# Substitutions in a minibinder against a Bacteroidota sensor of ECF-type sigma factor

The target was the sensor of ECF-type sigma factor from Bacteroidota.

Target sequence: MKKLLSILSIVFISTAIYAQSENDYLELARDVLKTEKKAAIAELMDLSETESTPFWEIYNEYQGKLYLVQNKRIAIIKDFADHFETLTDEKADQLWINAMAYAQEVLKLEKQYYKKFKKILPAGKAARFFQAENKIETMIDAQLALEIPLIETK

Starting binder sequence: MIEVLEKLLEIVNEVDDPETAFNQIAGVLNAADAEDREYYQRFFGGLRIILQEDEKEPTPDNKVFARMFIRAYLRLDKILEKRRKEAEQ

Predicted complex (target, then binder):
């Protein structure tokens, strides 16, 4: 967190160019990971010729919606970083309530798309997709978690 | 960092056996940690989880996950280095 807070503090103190530069770096990293995740999913899935086109249509739709939901996770992380040194019980409560709401939105989206994938895939392939997807997302989350300290209490 | 990532990418692409590939990747990461532990551990958290999870015999799927992270970080570093060099001109 101190390195993340230092980066955010520099951007916050710096000009609007630095603030845009930090957001540009985050968007670049998200786009790169999105692209490489898609390539990994393609390699991991054993799709028939007839399954491939409808799978990728549903996949792209799902990833677009997931990206928007994940914007909320980024906003929560930035809000925590902005208030880390002056964190009140009220802000800590708000951050955690928002974190739980984010997790619920992700789960809701996954349930919706599991149903959609099962319409064009056997259930085993639909489940394999979500196992691979969630494994990748869990690894990304673990890397992010290394940068986020625990809330300090007095 | 690009040199470490290019070495890792070569290993994951050219070494077919997942266990052999992961042992070589671990060696490269251990050498990088000796140079700057805080820096390299930060960037390779997901990759290190994949390597540690395979105390059991690693699978071809584990290599796909490792390749994904190696490719992502290499591409990101190359783009950022190119942008830095262009800004200096």
């Amino acid at each position: 967190m101190k390195k993340l807070l230092s980066i955010l503090s520099i951007v916050f103190i710096s000009t609007a160019i630095y603030a845009q530069s930090e957001n540009d770096y985050l968007e670049l990293a998200r786009d790169v990971l999105k692209t490489e995740k898609k390539a990994a999913i393609a390699e991991l899935m054993d799709l028939s010729e007839t399954e491939s086109t409808p799978f990728w249509e549903i996949y792209n739709e799902y990833q677009g919606k997931l990206y928007l939901v994940q914007n909320k996770r980024i906003a929560i992380i930035k809000d925590f970083a902005d208030h880390f040194e002056t964190l009140t019980d009220e802000k800590a409560d708000q951050l955690w309530i928002n974190a739980m709401a984010y997790a619920q939105e992700v789960l809701k989206l996954e349930k919706q798309y599991y149903k959609k994938f099962k319409k064009i895939l056997p259930a085993g392939k639909a489940a394999r997709f979500f196992q691979a997807e969630n494994k990748i997302e869990t690894m990304i989350d673990a890397q992010l978690a290394l940068e986020i300290p625990l809330i300090e209490t007095k | 960092m690009i040199e470490v990532l290019e070495k890792l990418l070569e290993i994951v692409n050219e070494v077919d056996d997942p266990e052999t590939a992961f042992n070589q990747i671990a060696g490269v990461l251990n050498a990088a940690d000796a140079e700057d532990r805080e820096y390299y551990q930060r960037f390779f958290g997901g990759l290190r989880i994949i390597l540690q999870e395979d105390e059991k015999e690693p699978t071809p799927d584990n290599k796909v996950f490792a390749r994904m992270f190696i490719r992502a970080y290499l591409r990101l570093d190359k783009i950022l280095e190119k942008r830095r060099k262009e800004a200096e001109q």

All structures and binding effects described here were computed, not measured.

## R42Q

Arg42, in binder helix 3, formed a salt bridge with target Glu147 and a backbone hydrogen bond with Gln143, while lying against the like-charged Lys3. According to the prediction, the R42Q mutant bound no differently from the parent sequence, meaning the best design so far.

Gln42 only grazed target Gln143 and Glu147. Losing an attraction and a repulsion together may have evened out, and Arg42 was kept.

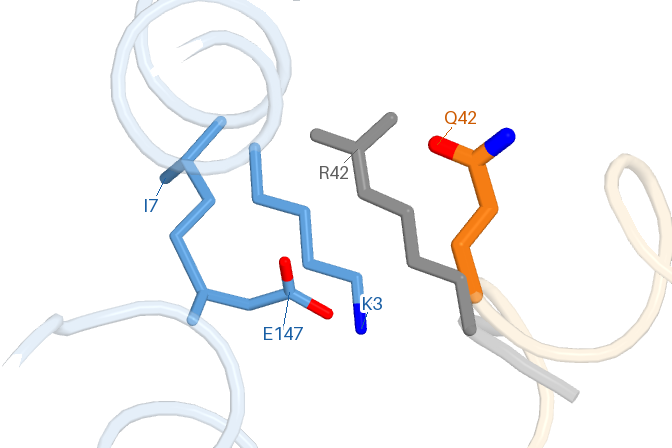
R42Q, with the old side chain in gray, the new one in orange, and target Lys3, Ile7 and Glu147 in blue. Throughout, dashed lines are the polar contacts of just the one model drawn; a bond that most other predictions lack is treated as absent in the text.

## V64R+R75M

In binder helix 4, Val64 rested on target Ala40, Glu43 and Leu44, while Arg75 touched Val32 and paired with Glu36. For the binder carrying V64R+R75M, predicted association was disfavored relative to the parent sequence.

Arg64 retained only target Leu44, and Met75 only Val32. Reduced packing or the missing salt bridge could have been responsible, and neither substitution was kept.

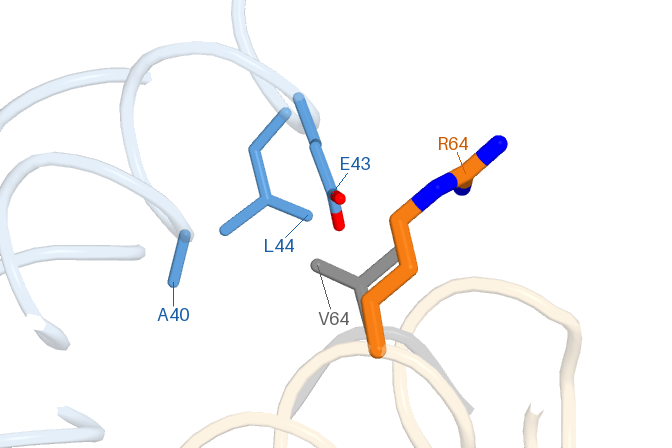
V64R beside target Ala40, Glu43 and Leu44.

## I50V+F65D

Binder Ile50, in helix 3, touched target Met139, and Phe65, in helix 4, sat among target Leu44, Ala132, Lys135 and Ile136. Set against the parent sequence, the mutant showed inferior computed binding and was dropped.

Val50 still reached target Met139. Asp65 touched it too and paired with Lys135, but left the other three residues. A salt bridge probably could not repay placing a charge in this largely nonpolar patch, although I50V may have contributed.

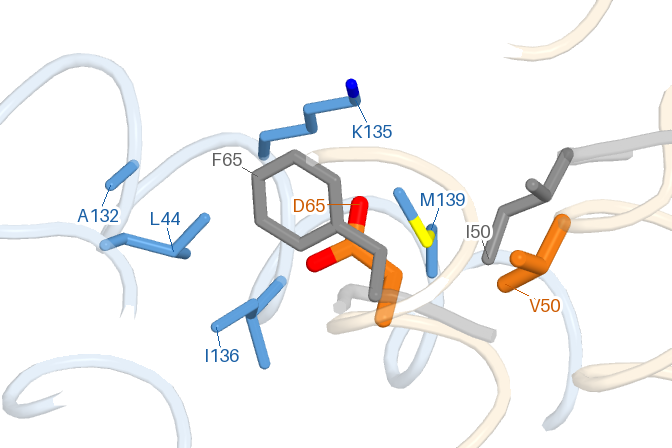
F65D and I50V with target Leu44, Ala132, Lys135, Ile136 and Met139.

## R75F+R83I

Binder Arg75 contacted target Val32 and Glu36, whereas Arg83, farther along helix 4, only brushed Leu28. With R75F+R83I on the binder, predicted affinity roughly matched that of the parent sequence, which was retained.

The pose shifted. Phe75 kept target Val32 without the salt bridge, and Ile83 met target Tyr25. Binder Leu76 gained Val32 while binder Leu80 lost Leu28, so the gains and losses may have balanced.

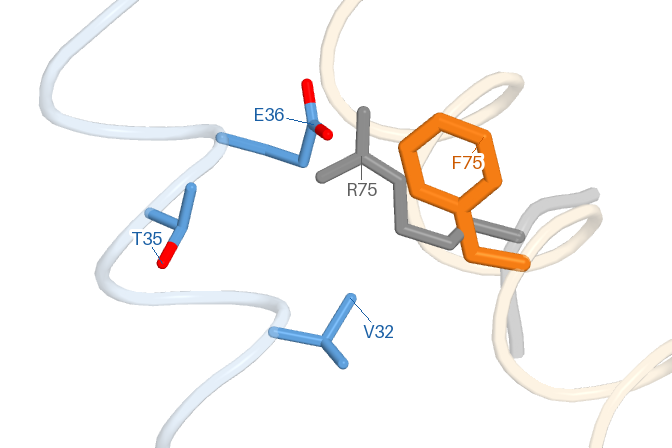
R75F near target Val32, Thr35 and Glu36.

## M68K+R71Y

Met68, in binder helix 4, nestled among target Glu36, Lys37, Ala40 and Ile136, and binder Arg71 formed a salt bridge with Glu36. According to the prediction, this mutant bound far worse than the parent sequence.

It could not be placed reliably on the target, so its contacts were unknown. Burying a lysine near target Lys37 and removing the salt bridge were both plausible causes. The pair was discarded.

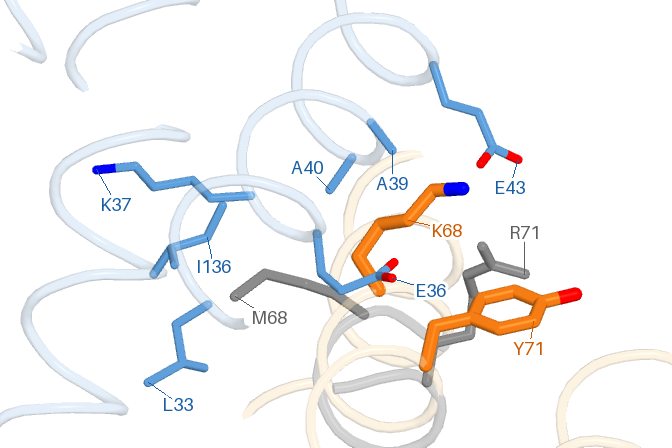
M68K+R71Y laid onto the earlier design's pose, with target residues including Glu36, Lys37, Ala40 and Ile136.

## F65I+D77A

Binder Phe65 lay against target Leu44, Ala132, Lys135 and Ile136, while Asp77, also in helix 4, had no stable partner on the target. For the binder carrying F65I+D77A, modelled association was favored over the parent sequence, and both substitutions were carried forward.

In a shifted pose, Ile65 exchanged target Ala132 for Met139, and binder Asn62 gained a hydrogen bond to Lys135. Ala77 made no lasting contact. The smaller hydrophobic residue at position 65 may have let the helix settle better, but neither substitution was tested alone.

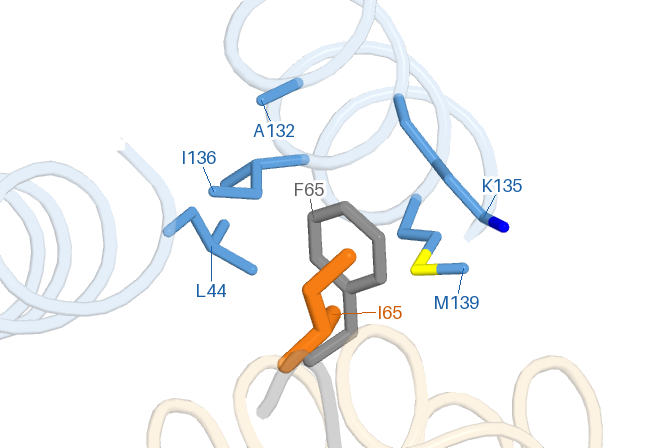
F65I among target Leu44, Ala132, Lys135, Ile136 and Met139.

## F43E

Phe43, in binder helix 3, made no consistent contact with the target. When the F43E mutant was set against the parent sequence, its predicted binding was superior, and it became the new parent.

Glu43 made no consistent contact either, although binder Ile49 now reached target Leu146. The contacts did not directly explain the gain.

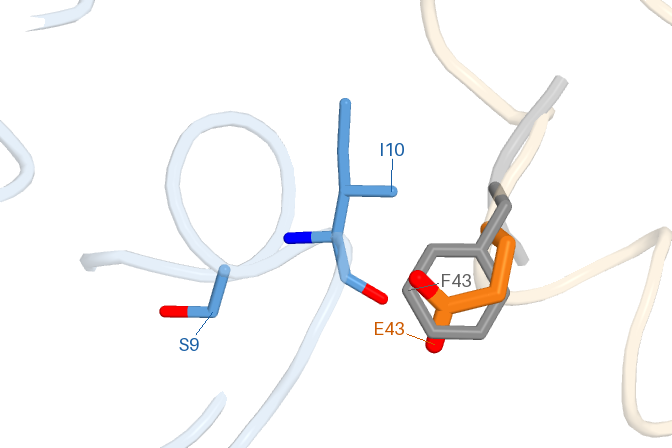
F43E, with the old binder laid onto the new pose and target Ser9 and Ile10 drawn.

## F44L

The neighboring binder residue, Phe44, also lacked a stable target contact. With F44L on the binder, computed affinity decreased relative to the parent sequence, and the mutant was set aside.

Leu44 skimmed target Gln143, while binder Ile49, Ile50 and Ile65 lost their respective contacts with target Leu146, Gln143 and Met139. The phenylalanine may have helped to position other interface residues.

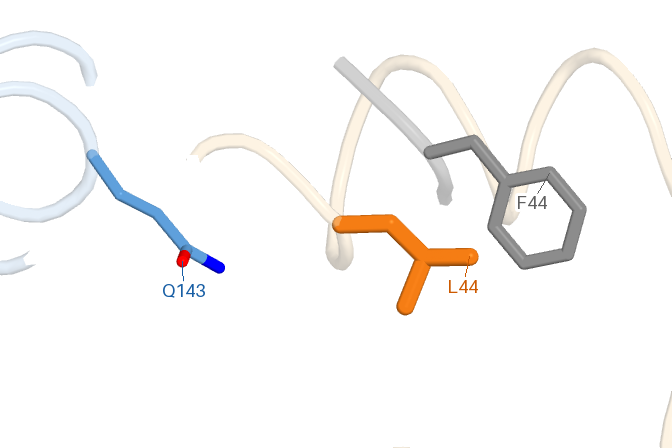
F44L near target Gln143, with the old binder laid onto the new pose.

## F44L+D54L

This mutant combined the same replacement of binder Phe44 with one at Asp54, a helix 3 residue in marginal contact with target Lys135 and Met139. According to the prediction, it bound better than the parent sequence, and both substitutions were adopted.

Leu54 settled against target Met139, and Leu44 had no lasting contact. Binder Ile49 and Ile65 again lost target Leu146 and Met139, and binder Tyr73 lost its hydrogen bond to Gln143. Because F44L alone had been unfavorable, the gain pointed to D54L, probably because leucine suited a methionine neighbor better than a carboxylate did.

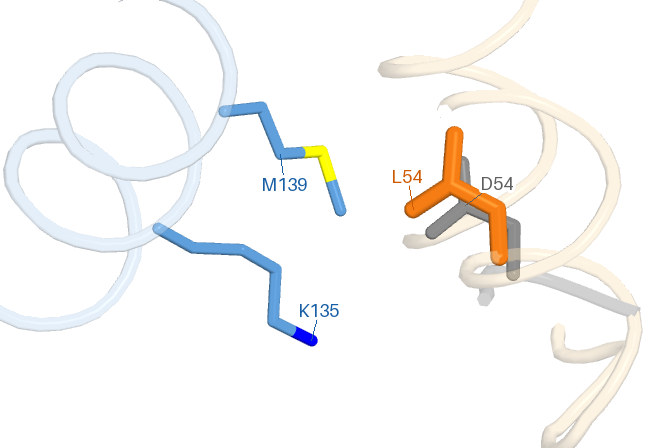
D54L beside target Lys135 and Met139.

## R75I

Binder Arg75 still leaned on target Val32 and paired with Glu36. For the binder carrying R75I, predicted association was on par with the parent sequence, which stayed in place.

Ile75 touched both target residues without a salt bridge, and binder Phe69 lost target Leu33. The charge at position 75 therefore appeared dispensable.

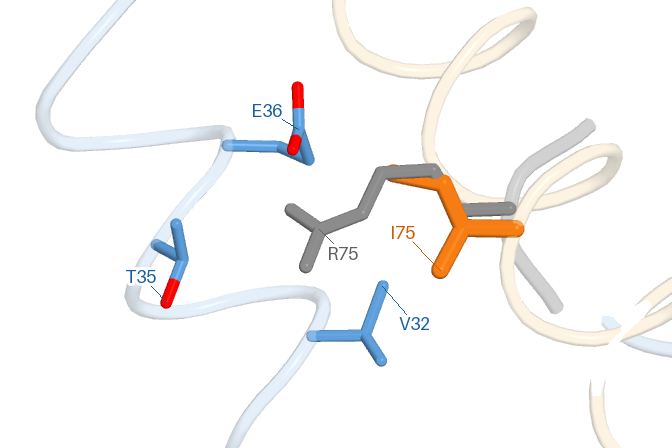
R75I with target Val32, Thr35 and Glu36.

## N62Q+L76V

In binder helix 4, Asn62 was hydrogen-bonded to target Lys135, and Leu76 covered target Tyr25, Leu28 and Ala29. Compared with the parent sequence, the mutant was indistinguishable in modelled binding and was not taken further.

Gln62 preserved the hydrogen bond, Val76 traded target Ala29 for Val32, and binder Leu80 picked up Leu28. Both substitutions conserved the local chemistry, which likely explained the tolerance.

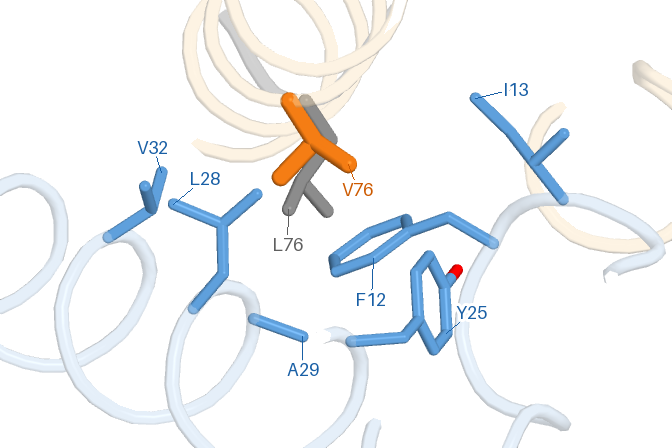
L76V among target residues including Tyr25, Leu28, Ala29 and Val32.

## R67E+F69I

Arg67, in binder helix 4, formed a salt bridge with target Glu43, and binder Phe69 spanned target Leu33, Ile136, Met139 and Ile140. With R67E+F69I, expected affinity fell below that of the parent sequence, so neither was kept.

Glu67 put a negative charge near target Glu43, and Ile69 no longer held any target residue, although binder Ile65 regained Met139. Charge repulsion, loss of the ring's reach, or both could have accounted for the decline.

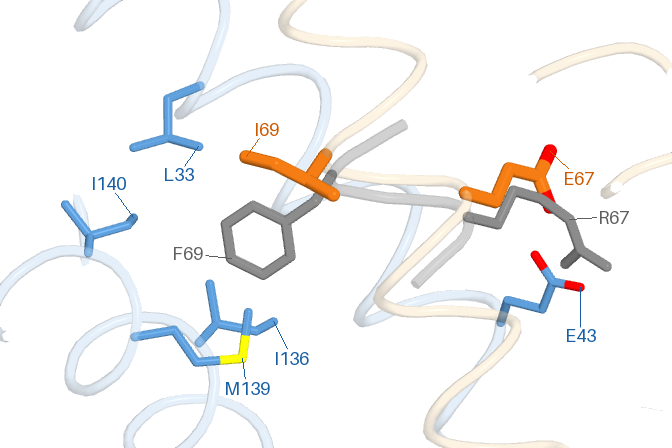
F69I and R67E with target Leu33, Glu43, Ile136, Met139 and Ile140.

## V64L+R83Y

Binder Val64 fitted against target Ala40, Glu43 and Leu44, while binder Arg83 scarcely reached Asp24 and Leu28. The prediction had this mutant binding far worse than the parent sequence, and it was rejected.

Leu64 lost target Ala40, Tyr83 met target Glu22 and Tyr25, and the pose moved. Binder Arg67, Phe69 and Leu76 lost target Glu43, Leu33 and Leu28, respectively. New contacts, including hydrogen bonds to target Thr35 and Gln143, evidently did not compensate. Both larger residues tried at position 64 gave up Ala40, suggesting limited room, though neither was tested alone.

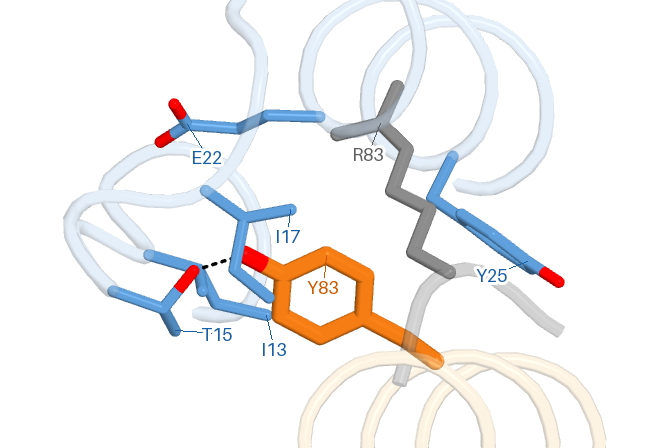
R83Y, with the old binder laid onto the new pose and target residues including Glu22 and Tyr25.

## D61E+L76R

Asp61, in binder helix 4, touched target Leu44 and paired with Arg128, and binder Leu76 lay on Tyr25, Leu28 and Ala29. For the binder carrying D61E+L76R, computed association was disfavored relative to the parent sequence, which was retained.

Glu61 kept target Leu44 but lost the salt bridge. Arg76 left target Tyr25 for Phe12, hydrogen-bonding to its backbone, while binder Tyr73 and Leu80 regained Gln143 and Leu28. The longer acid may have been misaligned, or arginine may have been costly on a nonpolar surface.

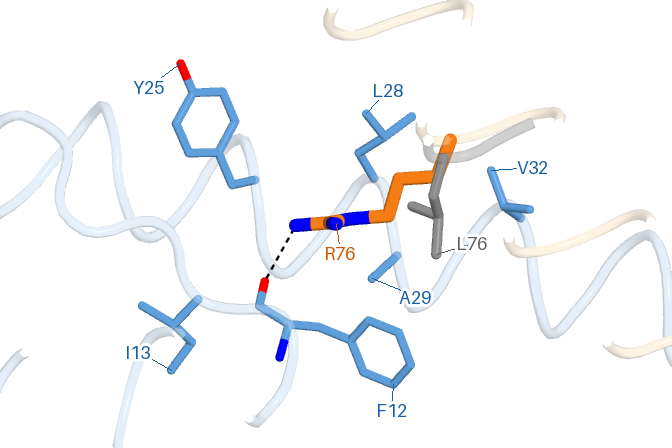
L76R near target residues including Phe12, Tyr25, Leu28 and Ala29.

## A72V

Ala72, in binder helix 4, touched only target Glu36. Set against the parent sequence, the A72V mutant showed essentially the same predicted binding, and alanine stayed.

Val72 added target Phe12, Val32 and Leu33, and binder Arg75 pressed against Glu36, but binder Phe69 lost Leu33. Valine may partly have displaced existing packing, so the extra contacts brought no clear benefit.

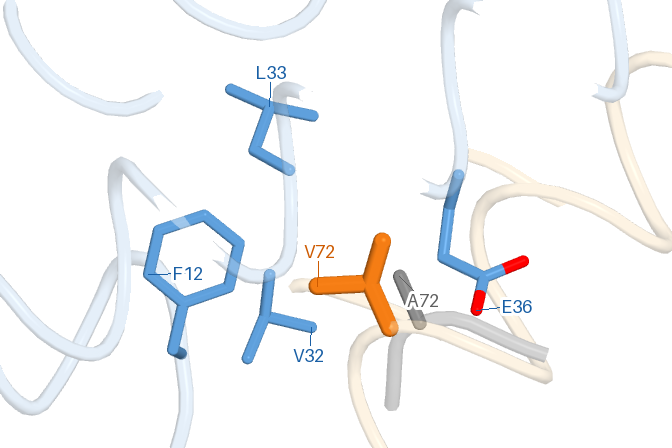
A72V with target Phe12, Val32, Leu33 and Glu36.

## I50M+L80Q

Binder Ile50 contacted target Met139 and Gln143, and Leu80, in helix 4, contacted target Tyr25. With I50M+L80Q, modelled affinity was level with that of the parent sequence, and the pair was not adopted.

Both new side chains kept the same partners, suggesting adaptable positions, although binder Phe69 lost target Ile136 and binder Ala72 lost Glu36.

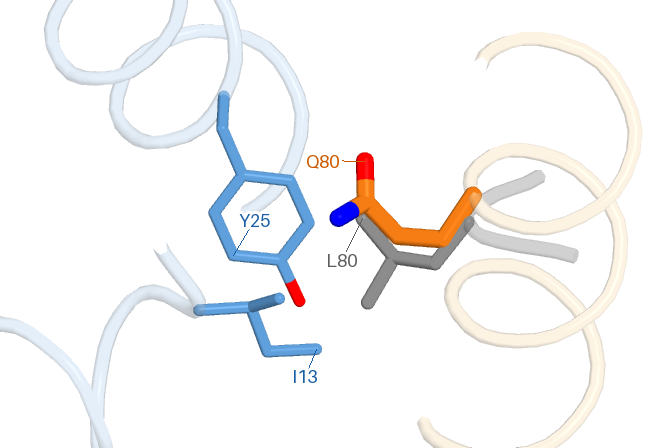
L80Q beside target Ile13 and Tyr25.

## L76I+I79M

In binder helix 4, Leu76 sat on target Tyr25, Leu28 and Ala29, and Ile79 shared Leu28. According to the prediction, the mutant bound about as well as the parent sequence, which was kept.

Ile76 held target Ala29 and swapped its other partners for Phe12, Ile13 and Val32. Met79 stayed on target Leu28, and binder Ala72 lost Glu36. One hydrophobic arrangement apparently served as well as another.

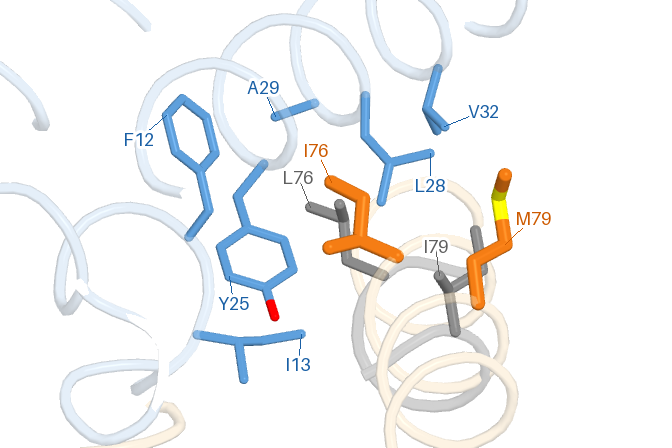
L76I and I79M with target Phe12, Ile13, Tyr25, Leu28, Ala29 and Val32.

## The final design and what the target wanted

The best design carried F43E+F44L+D54L+F65I+D77A. Its interface was modelled with confidence, and it was predicted to bind far better than the starting binder.

Final binder sequence: MIEVLEKLLEIVNEVDDPETAFNQIAGVLNAADAEDREYYQRELGGLRIILQELEKEPTPDNKVIARMFIRAYLRLAKILEKRRKEAEQ

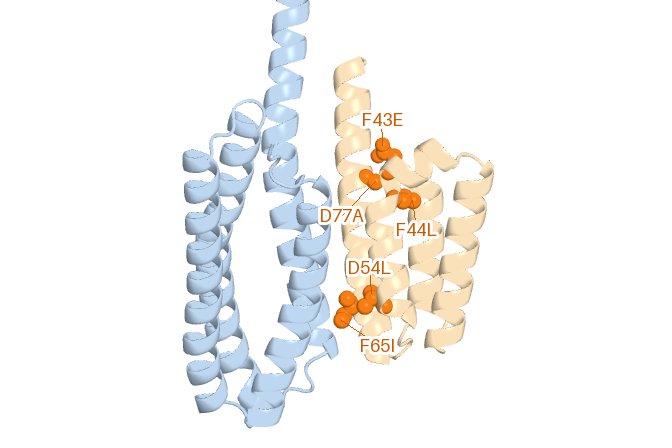
The final complex, with the target in pale blue, the binder in pale orange and the side chains that differ from the start as orange spheres.

The predictions favored a hydrophobic face on binder helix 4. Compact Val64 lay against target Ala40 and Leu44, Ile65 against Leu44 and Ile136, Met68 between Ala40 and Ile136, and aromatic Phe69 across Leu33, Ile136, Met139 and Ile140. From helix 3, nonpolar residues at positions 50 and 54 covered target Met139. Glutamate was preferred to phenylalanine at binder position 43, for reasons the contacts left unclear.

Around this core, binder Asp61, Arg67 and Arg71 complemented the charges of target Arg128, Glu43 and Glu36, and an amide at position 62 hydrogen-bonded to target Lys135. Binder position 75 did not need its charge, and positions 72, 76 and 79 accepted the other nonpolar side chains tried.

The predictions disfavored mutants that put a charge at binder position 65, 68 or 76, enlarged Val64, removed the Phe69 ring, or broke the salt bridges at positions 61, 67 and 71. Each of those changes came with a second substitution, so its individual cost remained an inference.